Interviewer: The target is a bacterial glyoxalase/fosfomycin resistance/dioxygenase domain-containing protein: MELGAFSISLNVSNIEKSKNFYEALGFVITGGDISQKWLILRNGDSTTIGLFEGMFEKNMLTFNPGWNNQAKEVNPFNDIRQIQKELMSKGIALDAIIDENSSGPAHISLKDPDGNPVLIDQHR

The starting design is a 68-residue minibinder: MSSREEREMKIEILEKRKEILEEEYKLLEKLEKMVEDEEEKQRIQMDMMTIRFGASGVMQALRRLEEE

Predicted complex (target, then binder):
Amino acid sequence: MELGAFSISLNVSNIEKSKNFYEALGFVITGGDISQKWLILRNGDSTTIGLFEGMFEKNMLTFNPGWNNQAKEVNPFNDIRQIQKELMSKGIALDAIIDENSSGPAHISLKDPDGNPVLIDQHR
Amino acid sequence: MSSREEREMKIEILEKRKEILEEEYKLLEKLEKMVEDEEEKQRIQMDMMTIRFGASGVMQALRRLEEE
């Protein structure tokens, strides 16, 4: 089972200070709106982080089936309904469940054993 | 009362931002299918992924406010 592209959404208390910190590490802003308190930053071609000020409490891991870390489509890929079925068969509790009769874009949410949020978000 | 009104306004703002991000995503998707140059197509694909990441954060913020 392959989950696709990976990013992490960070809860930050001061987005300006966090922006300056990650820029010093060599990250480049690729999107977002600092006046809206969110930014997307990348380092090289494979590393993506999101900064979100005051929106949620826990950092969130995000996976995108059907994409690689360069936003190229991966074919074949594990459809999210297949991923959901496998996780449930392994006894993994899901916070948000999709209709297994659906097709196309969808997302599922879960928590790891320590309560860290995980989002699996399929764009196609 | 003012706390409840503040939360309701934050929800409204985030819902509007979600709508705007979703609209931008759909337009980029349409543009990506029209473009033949691979480098330009790749840039559009990266913009689509960036928008998706932003929308995910907004959705998480909405879930938190609605649980409170």

Where do they meet?

Designer: Mostly where the binder's second helix lies across the target's strands and neighbouring loops. Binder Arg52 forms a salt bridge with target Asp121, and the first helix reaches target Gln36, Trp67 and His123. Every structure and outcome here is computed, not measured.

Interviewer: What about giving the binder asparagine in place of Tyr25, glutamine in place of Thr50 and phenylalanine in place of Ala61?

Designer: The originals touch target Trp67 and His123, Gly31 and Ile40, and Met55, respectively. The predicted loss is large. No reliable pose emerges, and the three effects can't be separated.

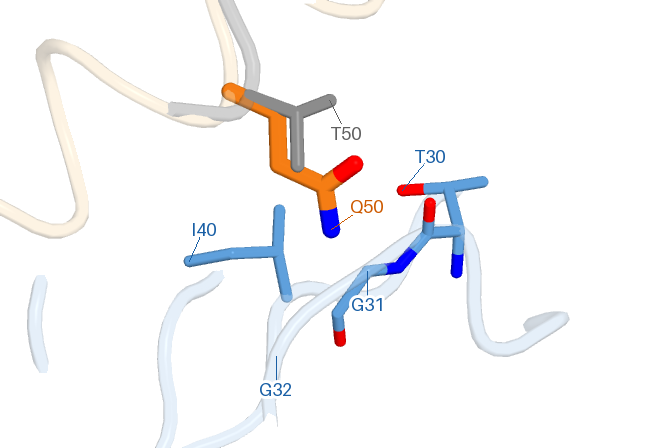
Glutamine in place of Thr50, overlaid on the earlier pose near target Gly31 and Ile40, with old side chains gray, new ones orange and target residues blue. Dashes in these pictures mark polar contacts in a single prediction; only those that persist from model to model count as bonds in the text.

Interviewer: Tyrosine in place of both Met48 and Gly57, with leucine in place of Gln60?

Designer: Met48 grazes target Trp67, Gly57 grazes Phe52 and Phe56, and Gln60 rests on Phe56 and Met60. This brings a large predicted loss, with no dependable placement. A ring may not fit where glycine sits.

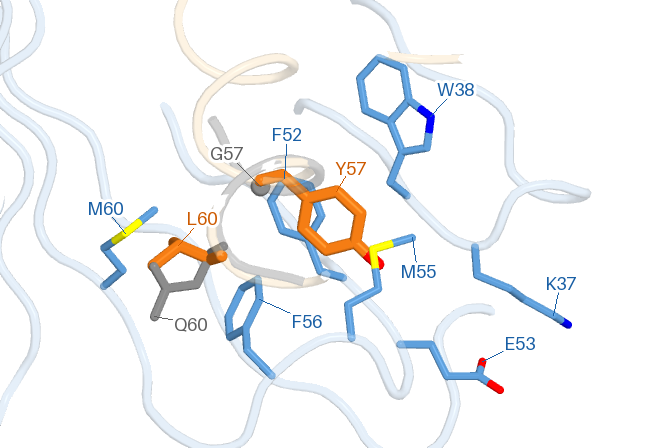
Leucine in place of Gln60 and tyrosine in place of Gly57, overlaid near target Phe52, Phe56 and Met60.

Interviewer: Valine in place of Leu21, leucine in place of Met49 and asparagine in place of Arg63?

Designer: Met49 lies against target Trp67 and Ala71, while Leu21 brushes Trp38 and Arg63 brushes His107 and Ser109. Predicted binding falls sharply, leaving no trustworthy contacts to explain why.

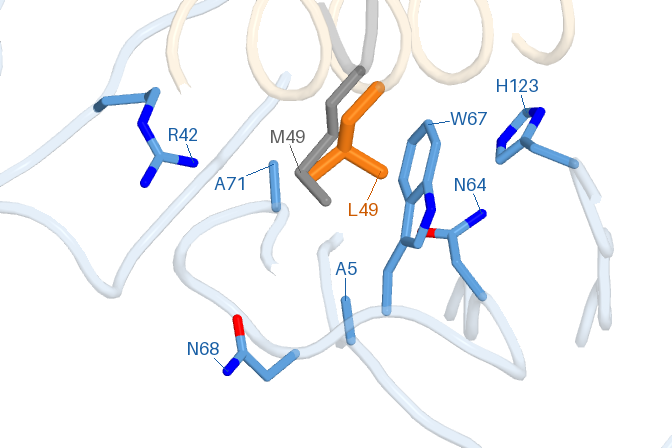
Leucine in place of Met49, near target Trp67 and Ala71.

Interviewer: Just arginine in place of Ala61?

Designer: Ala61 sits against target Met55. That mutation alone gives a large predicted loss and an unresolved pose. There is probably too little room for a long, charged side chain.

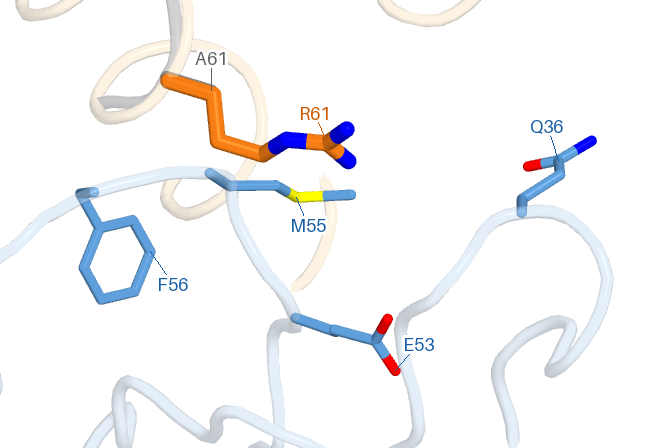
Arginine in place of Ala61, overlaid near target Met55 and Phe56.

Interviewer: Histidine in place of Leu21, leucine in place of Met49 and isoleucine in place of Ala61?

Designer: The originals meet target Trp38, Trp67 and Ala71, and Met55, respectively. Again the predicted loss is large and the placement uncertain. Crowding at 61 is plausible, though the other mutations also remain suspects.

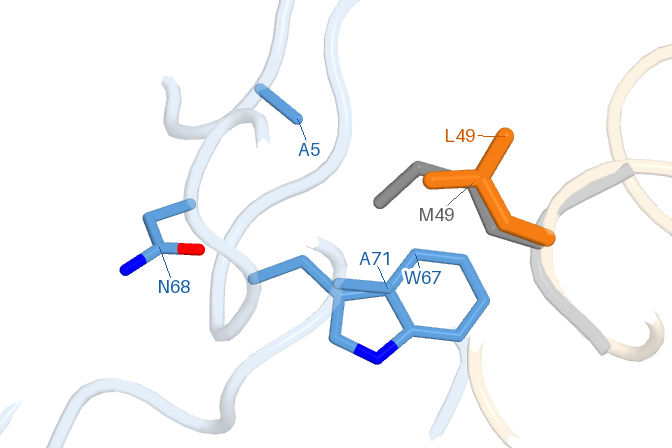
Leucine in place of Met49, overlaid near target Trp67 and Ala71.

Interviewer: Isoleucine in place of Thr50, lysine in place of Ser56 and glycine in place of Arg64?

Designer: Thr50 contacts target Gly31 and Ile40, and Ser56 skims Met60, Leu119 and Asp121. Arg64 leans on Phe56 and pairs with Glu57. The result is a large predicted loss in a different pose. Ile50 now meets target His107, Lys56 hydrogen-bonds to Ser7, and Gly64 ends up near Gln70. Together they apparently disrupt the original fit.

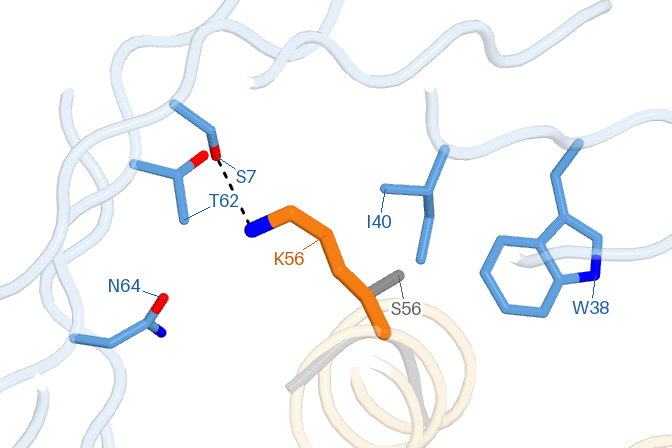
Lysine in place of Ser56 near target Ser7 and Ile40, with the old binder overlaid on the new pose.

Interviewer: Leucine in place of Gln42, threonine in place of Ala61 and tyrosine in place of Arg64?

Designer: Gln42 hydrogen-bonds to the backbone of target Gln70, Ala61 touches Met55, and Arg64 pairs with Glu57. A large predicted loss follows, without a credible pose, so the starting design remains the running best. Lost polar contacts or extra bulk at 61 could be responsible.

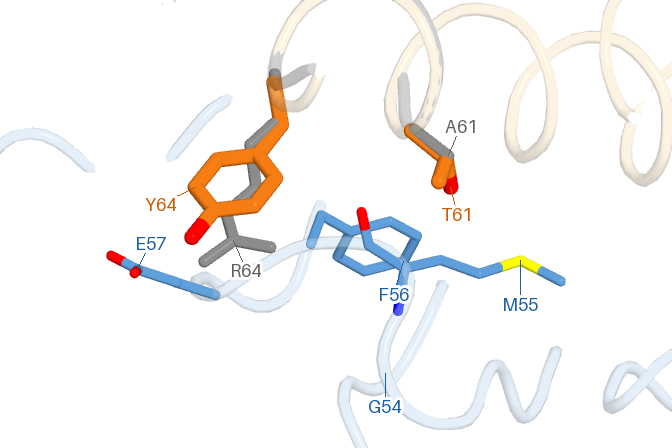
Tyrosine in place of Arg64 and threonine in place of Ala61, overlaid near target Met55, Phe56 and Glu57.

Interviewer: Phenylalanine in place of Val58?

Designer: Val58 has no consistent contact with the target. This is a predicted gain and becomes the running best. Phe58 reaches target Trp38 and Met55, likely covering hydrophobic surface that valine is too short to reach. The gain comes despite binder Arg64 losing its salt bridge.

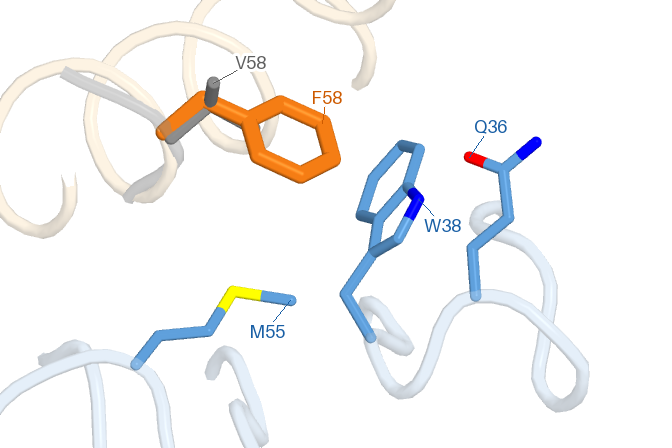
Phenylalanine in place of Val58, near target Trp38 and Met55.

Interviewer: Arginine in place of Gln42, isoleucine in place of Phe53 and glycine in place of Ala61?

Designer: Gln42 contacts target Gln70 and Lys72, Phe53 covers Ser7, Ile40 and Thr48, and Ala61 touches Met55. A predicted gain carries all three forward. Binder Arg42 keeps the backbone hydrogen bond to target Gln70, despite the like charge of Lys72. Ile53 retains only Ile40, and Gly61 just grazes Met55 and Phe56. Smaller side chains may let the helix settle, but no mutation is isolated.

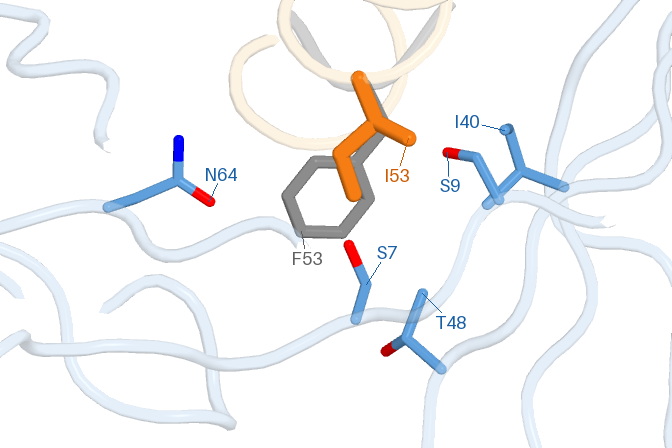
Isoleucine in place of Phe53, near target Ser7, Ile40 and Thr48.

Interviewer: Histidine in place of Met49, tryptophan in place of Arg52 and tyrosine in place of Ser56?

Designer: Met49 lies on target Trp67 and Ala71, and Ser56 skims Leu119 and its neighbours. Arg52 pairs with Asp121, bonds to the Gln122 backbone and touches Trp67 and His123. It comes out as a predicted loss. His49 adds hydrogen bonds to target Arg42 and Asn64, and Tyr56 covers Met60, His107 and Leu119. But Trp52, while hydrogen-bonding to Asp121, lacks the salt bridge and backbone bond, which may outweigh those additions.

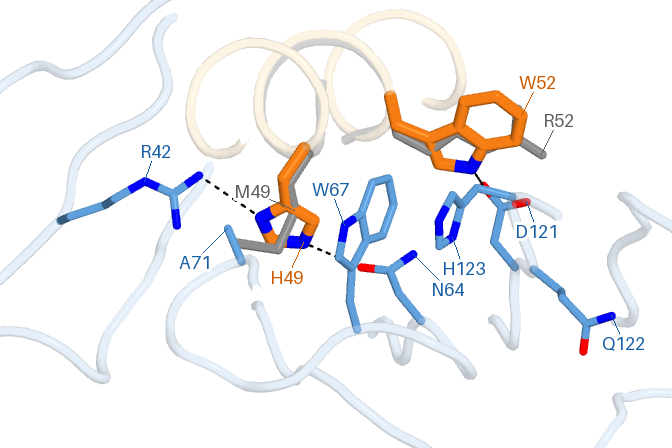
Tryptophan in place of Arg52 and histidine in place of Met49, near target Trp67 and Asp121.

Interviewer: Serine in place of Arg17, arginine in place of Gln45 and alanine in place of Glu67?

Designer: Arg17 rests on target Gln36, Gln45 brushes Ala71, and Glu67 has no regular partner. The prediction is about level, so the running best stays. Arg45 gains target Trp67 and a backbone bond to Ala71, while Ser17 nearly leaves Gln36 and binder Arg52 loses its backbone bond. These may cancel.

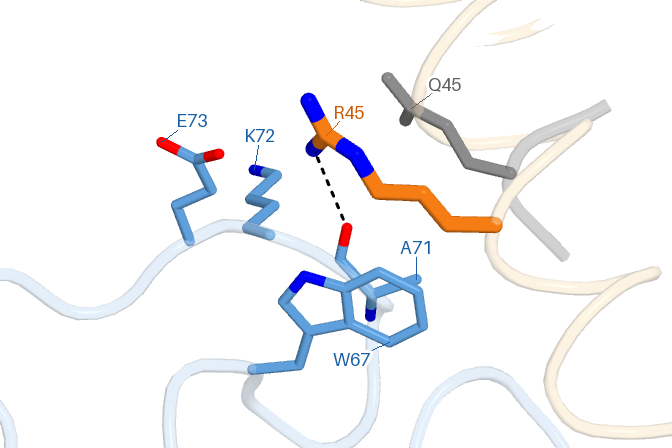
Arginine in place of Gln45, near target Trp67 and Ala71.

Interviewer: Valine in place of Glu40?

Designer: Glu40 makes no lasting target contact. Predicted binding is essentially unchanged, and the mutation isn't kept. Valine makes none either, which likely explains it.

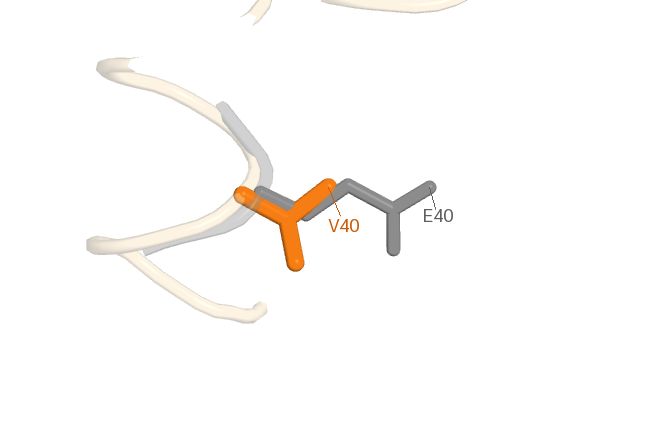
Valine in place of Glu40, with no target residue close enough to draw.

Interviewer: Proline in place of Gly57?

Designer: Gly57 lightly touches target Phe52, Met55 and Phe56. The predicted loss is large. Proline does nestle against both phenylalanines, but binder Gln60 loses Phe56 and binder Arg42 loses its backbone bond. Proline may distort the helix, or simply need too much room.

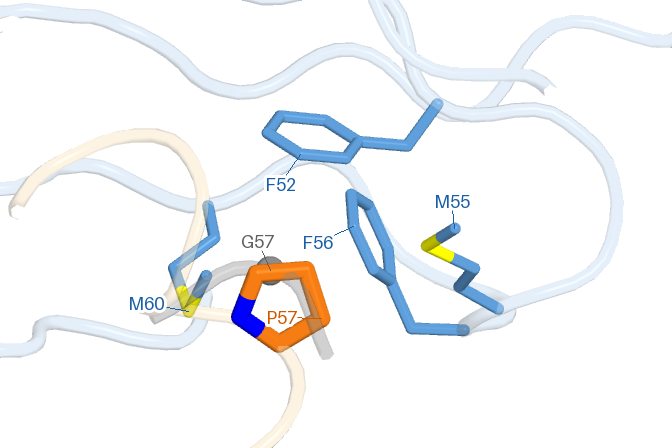
Proline in place of Gly57, near target Phe52 and Phe56.

Interviewer: Phenylalanine in place of Arg17, leucine in place of Met46 and lysine in place of Met59?

Designer: The originals contact target Gln36, then Arg42, Gln70 and Ala71, then His107 and Leu119. The prediction hardly moves, and none is adopted. Phe17 keeps Gln36, Leu46 keeps only Ala71, and Lys59 just brushes His107. Binder Leu14 picks up target Met55, perhaps compensating.

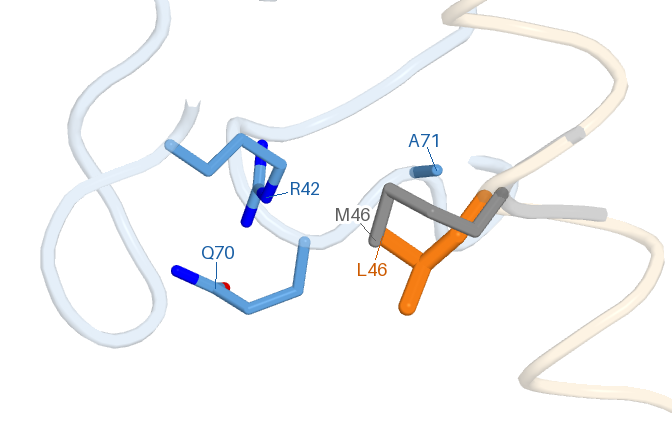
Leucine in place of Met46, near target Arg42, Gln70 and Ala71.

Interviewer: Tryptophan in place of Leu14, isoleucine in place of Met46 and leucine in place of Gln60?

Designer: Leu14 has no stable contact, Met46 meets target Arg42, Gln70 and Ala71, and Gln60 lies on Phe56 and Met60. This predicted gain becomes the running best. Trp14 reaches target Met55, Ile46 sits on Thr30 and Arg42, and Leu60 adds Pro117. Binder Thr50 also gains a hydrogen bond to target Thr30. Broader hydrophobic coverage probably helps, though the credit can't be divided. Leu60's earlier loss may therefore reflect the accompanying tyrosines.

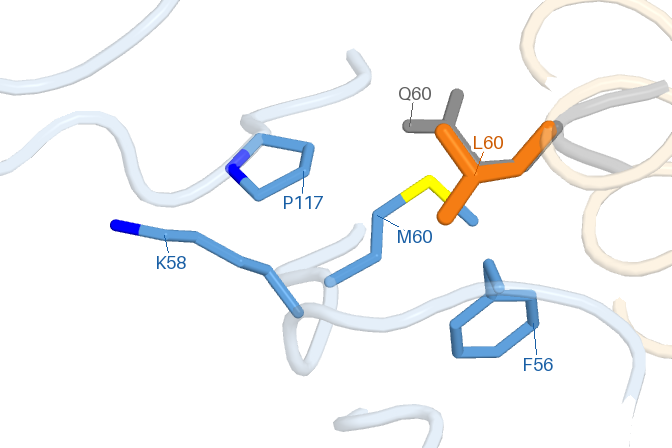
Leucine in place of Gln60, near target Phe56, Met60 and Pro117.

Interviewer: Phenylalanine in place of Tyr25, glutamate in place of Gly57 and asparagine in place of Arg63?

Designer: Tyr25 touches target Trp67 and His123, Gly57 skims the patch around Phe56, and Arg63 sits near the like-charged Lys111. The design takes a large predicted loss and finds no convincing pose. I suspect position 57, since tyrosine, proline and glutamate there all accompany large losses.

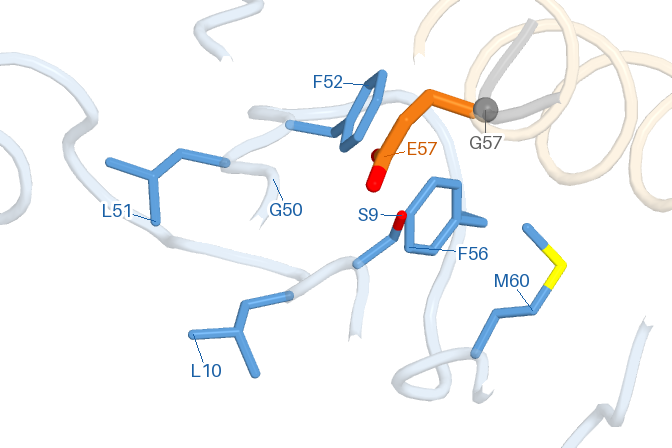
Glutamate in place of Gly57, overlaid near target Phe52, Phe56 and Met60.

Interviewer: Tryptophan in place of Tyr25, tyrosine in place of Glu29 and alanine in place of Lys30?

Designer: Only Tyr25 has steady partners, target Trp67 and His123. The prediction is much the same, so the running best holds. Trp25 keeps His123 alone, and Tyr29 grazes Glu73, His123 and Arg124, possibly an even trade. Ala30 stays clear.

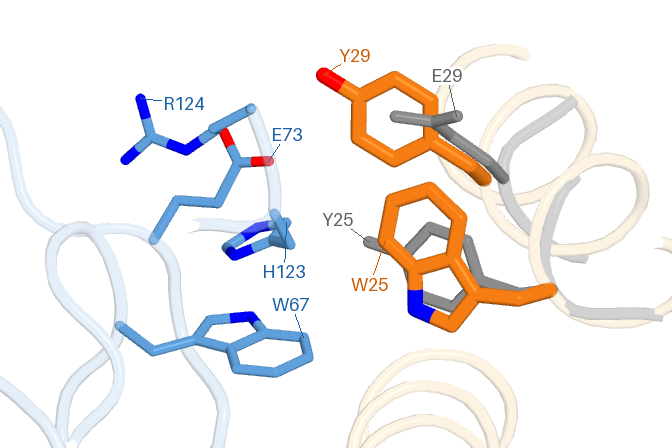
Tryptophan in place of Tyr25 and tyrosine in place of Glu29, near target Trp67 and His123.

Interviewer: Which design is best overall?

Designer: The one carrying Trp14, Arg42, Ile46, Ile53, Phe58, Leu60 and Gly61, a large predicted gain over the start with a confidently modelled interface: MSSREEREMKIEIWEKRKEILEEEYKLLEKLEKMVEDEEEKRRIQIDMMTIRIGASGFMLGLRRLEEE

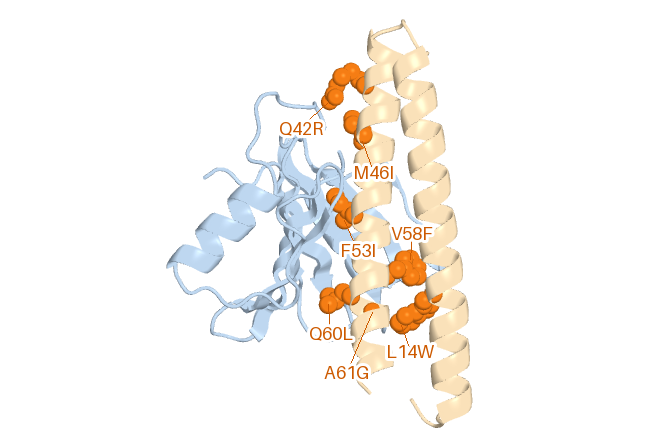
The final complex, with the target pale blue, the binder pale orange and side chains that differ from the start as orange spheres.

Interviewer: What does this target want from a binder?

Designer: The predictions favor hydrophobic cover on target Trp38, Met55, Phe56 and Met60, supplied by binder Phe58, Trp14 and Leu60, with Phe58 the only gain shown alone. They favor glycine at binder 57 and glycine or alanine at 61, probably because the helix passes close to the target there.

Further along, the best design puts Ile53 and Thr50 on target Ile40, Ile46 on Thr30, and Met49 and Tyr25 on Trp67. Binder Arg52 pairs with target Asp121, while binder Arg42 pairs with Asp45 and bonds to the Gln70 backbone. Support for these is less direct, since they change only in combinations.

The predictions argue against bulk at 61, proline or large side chains at 57 and, more tentatively, giving up the positive charge at 52.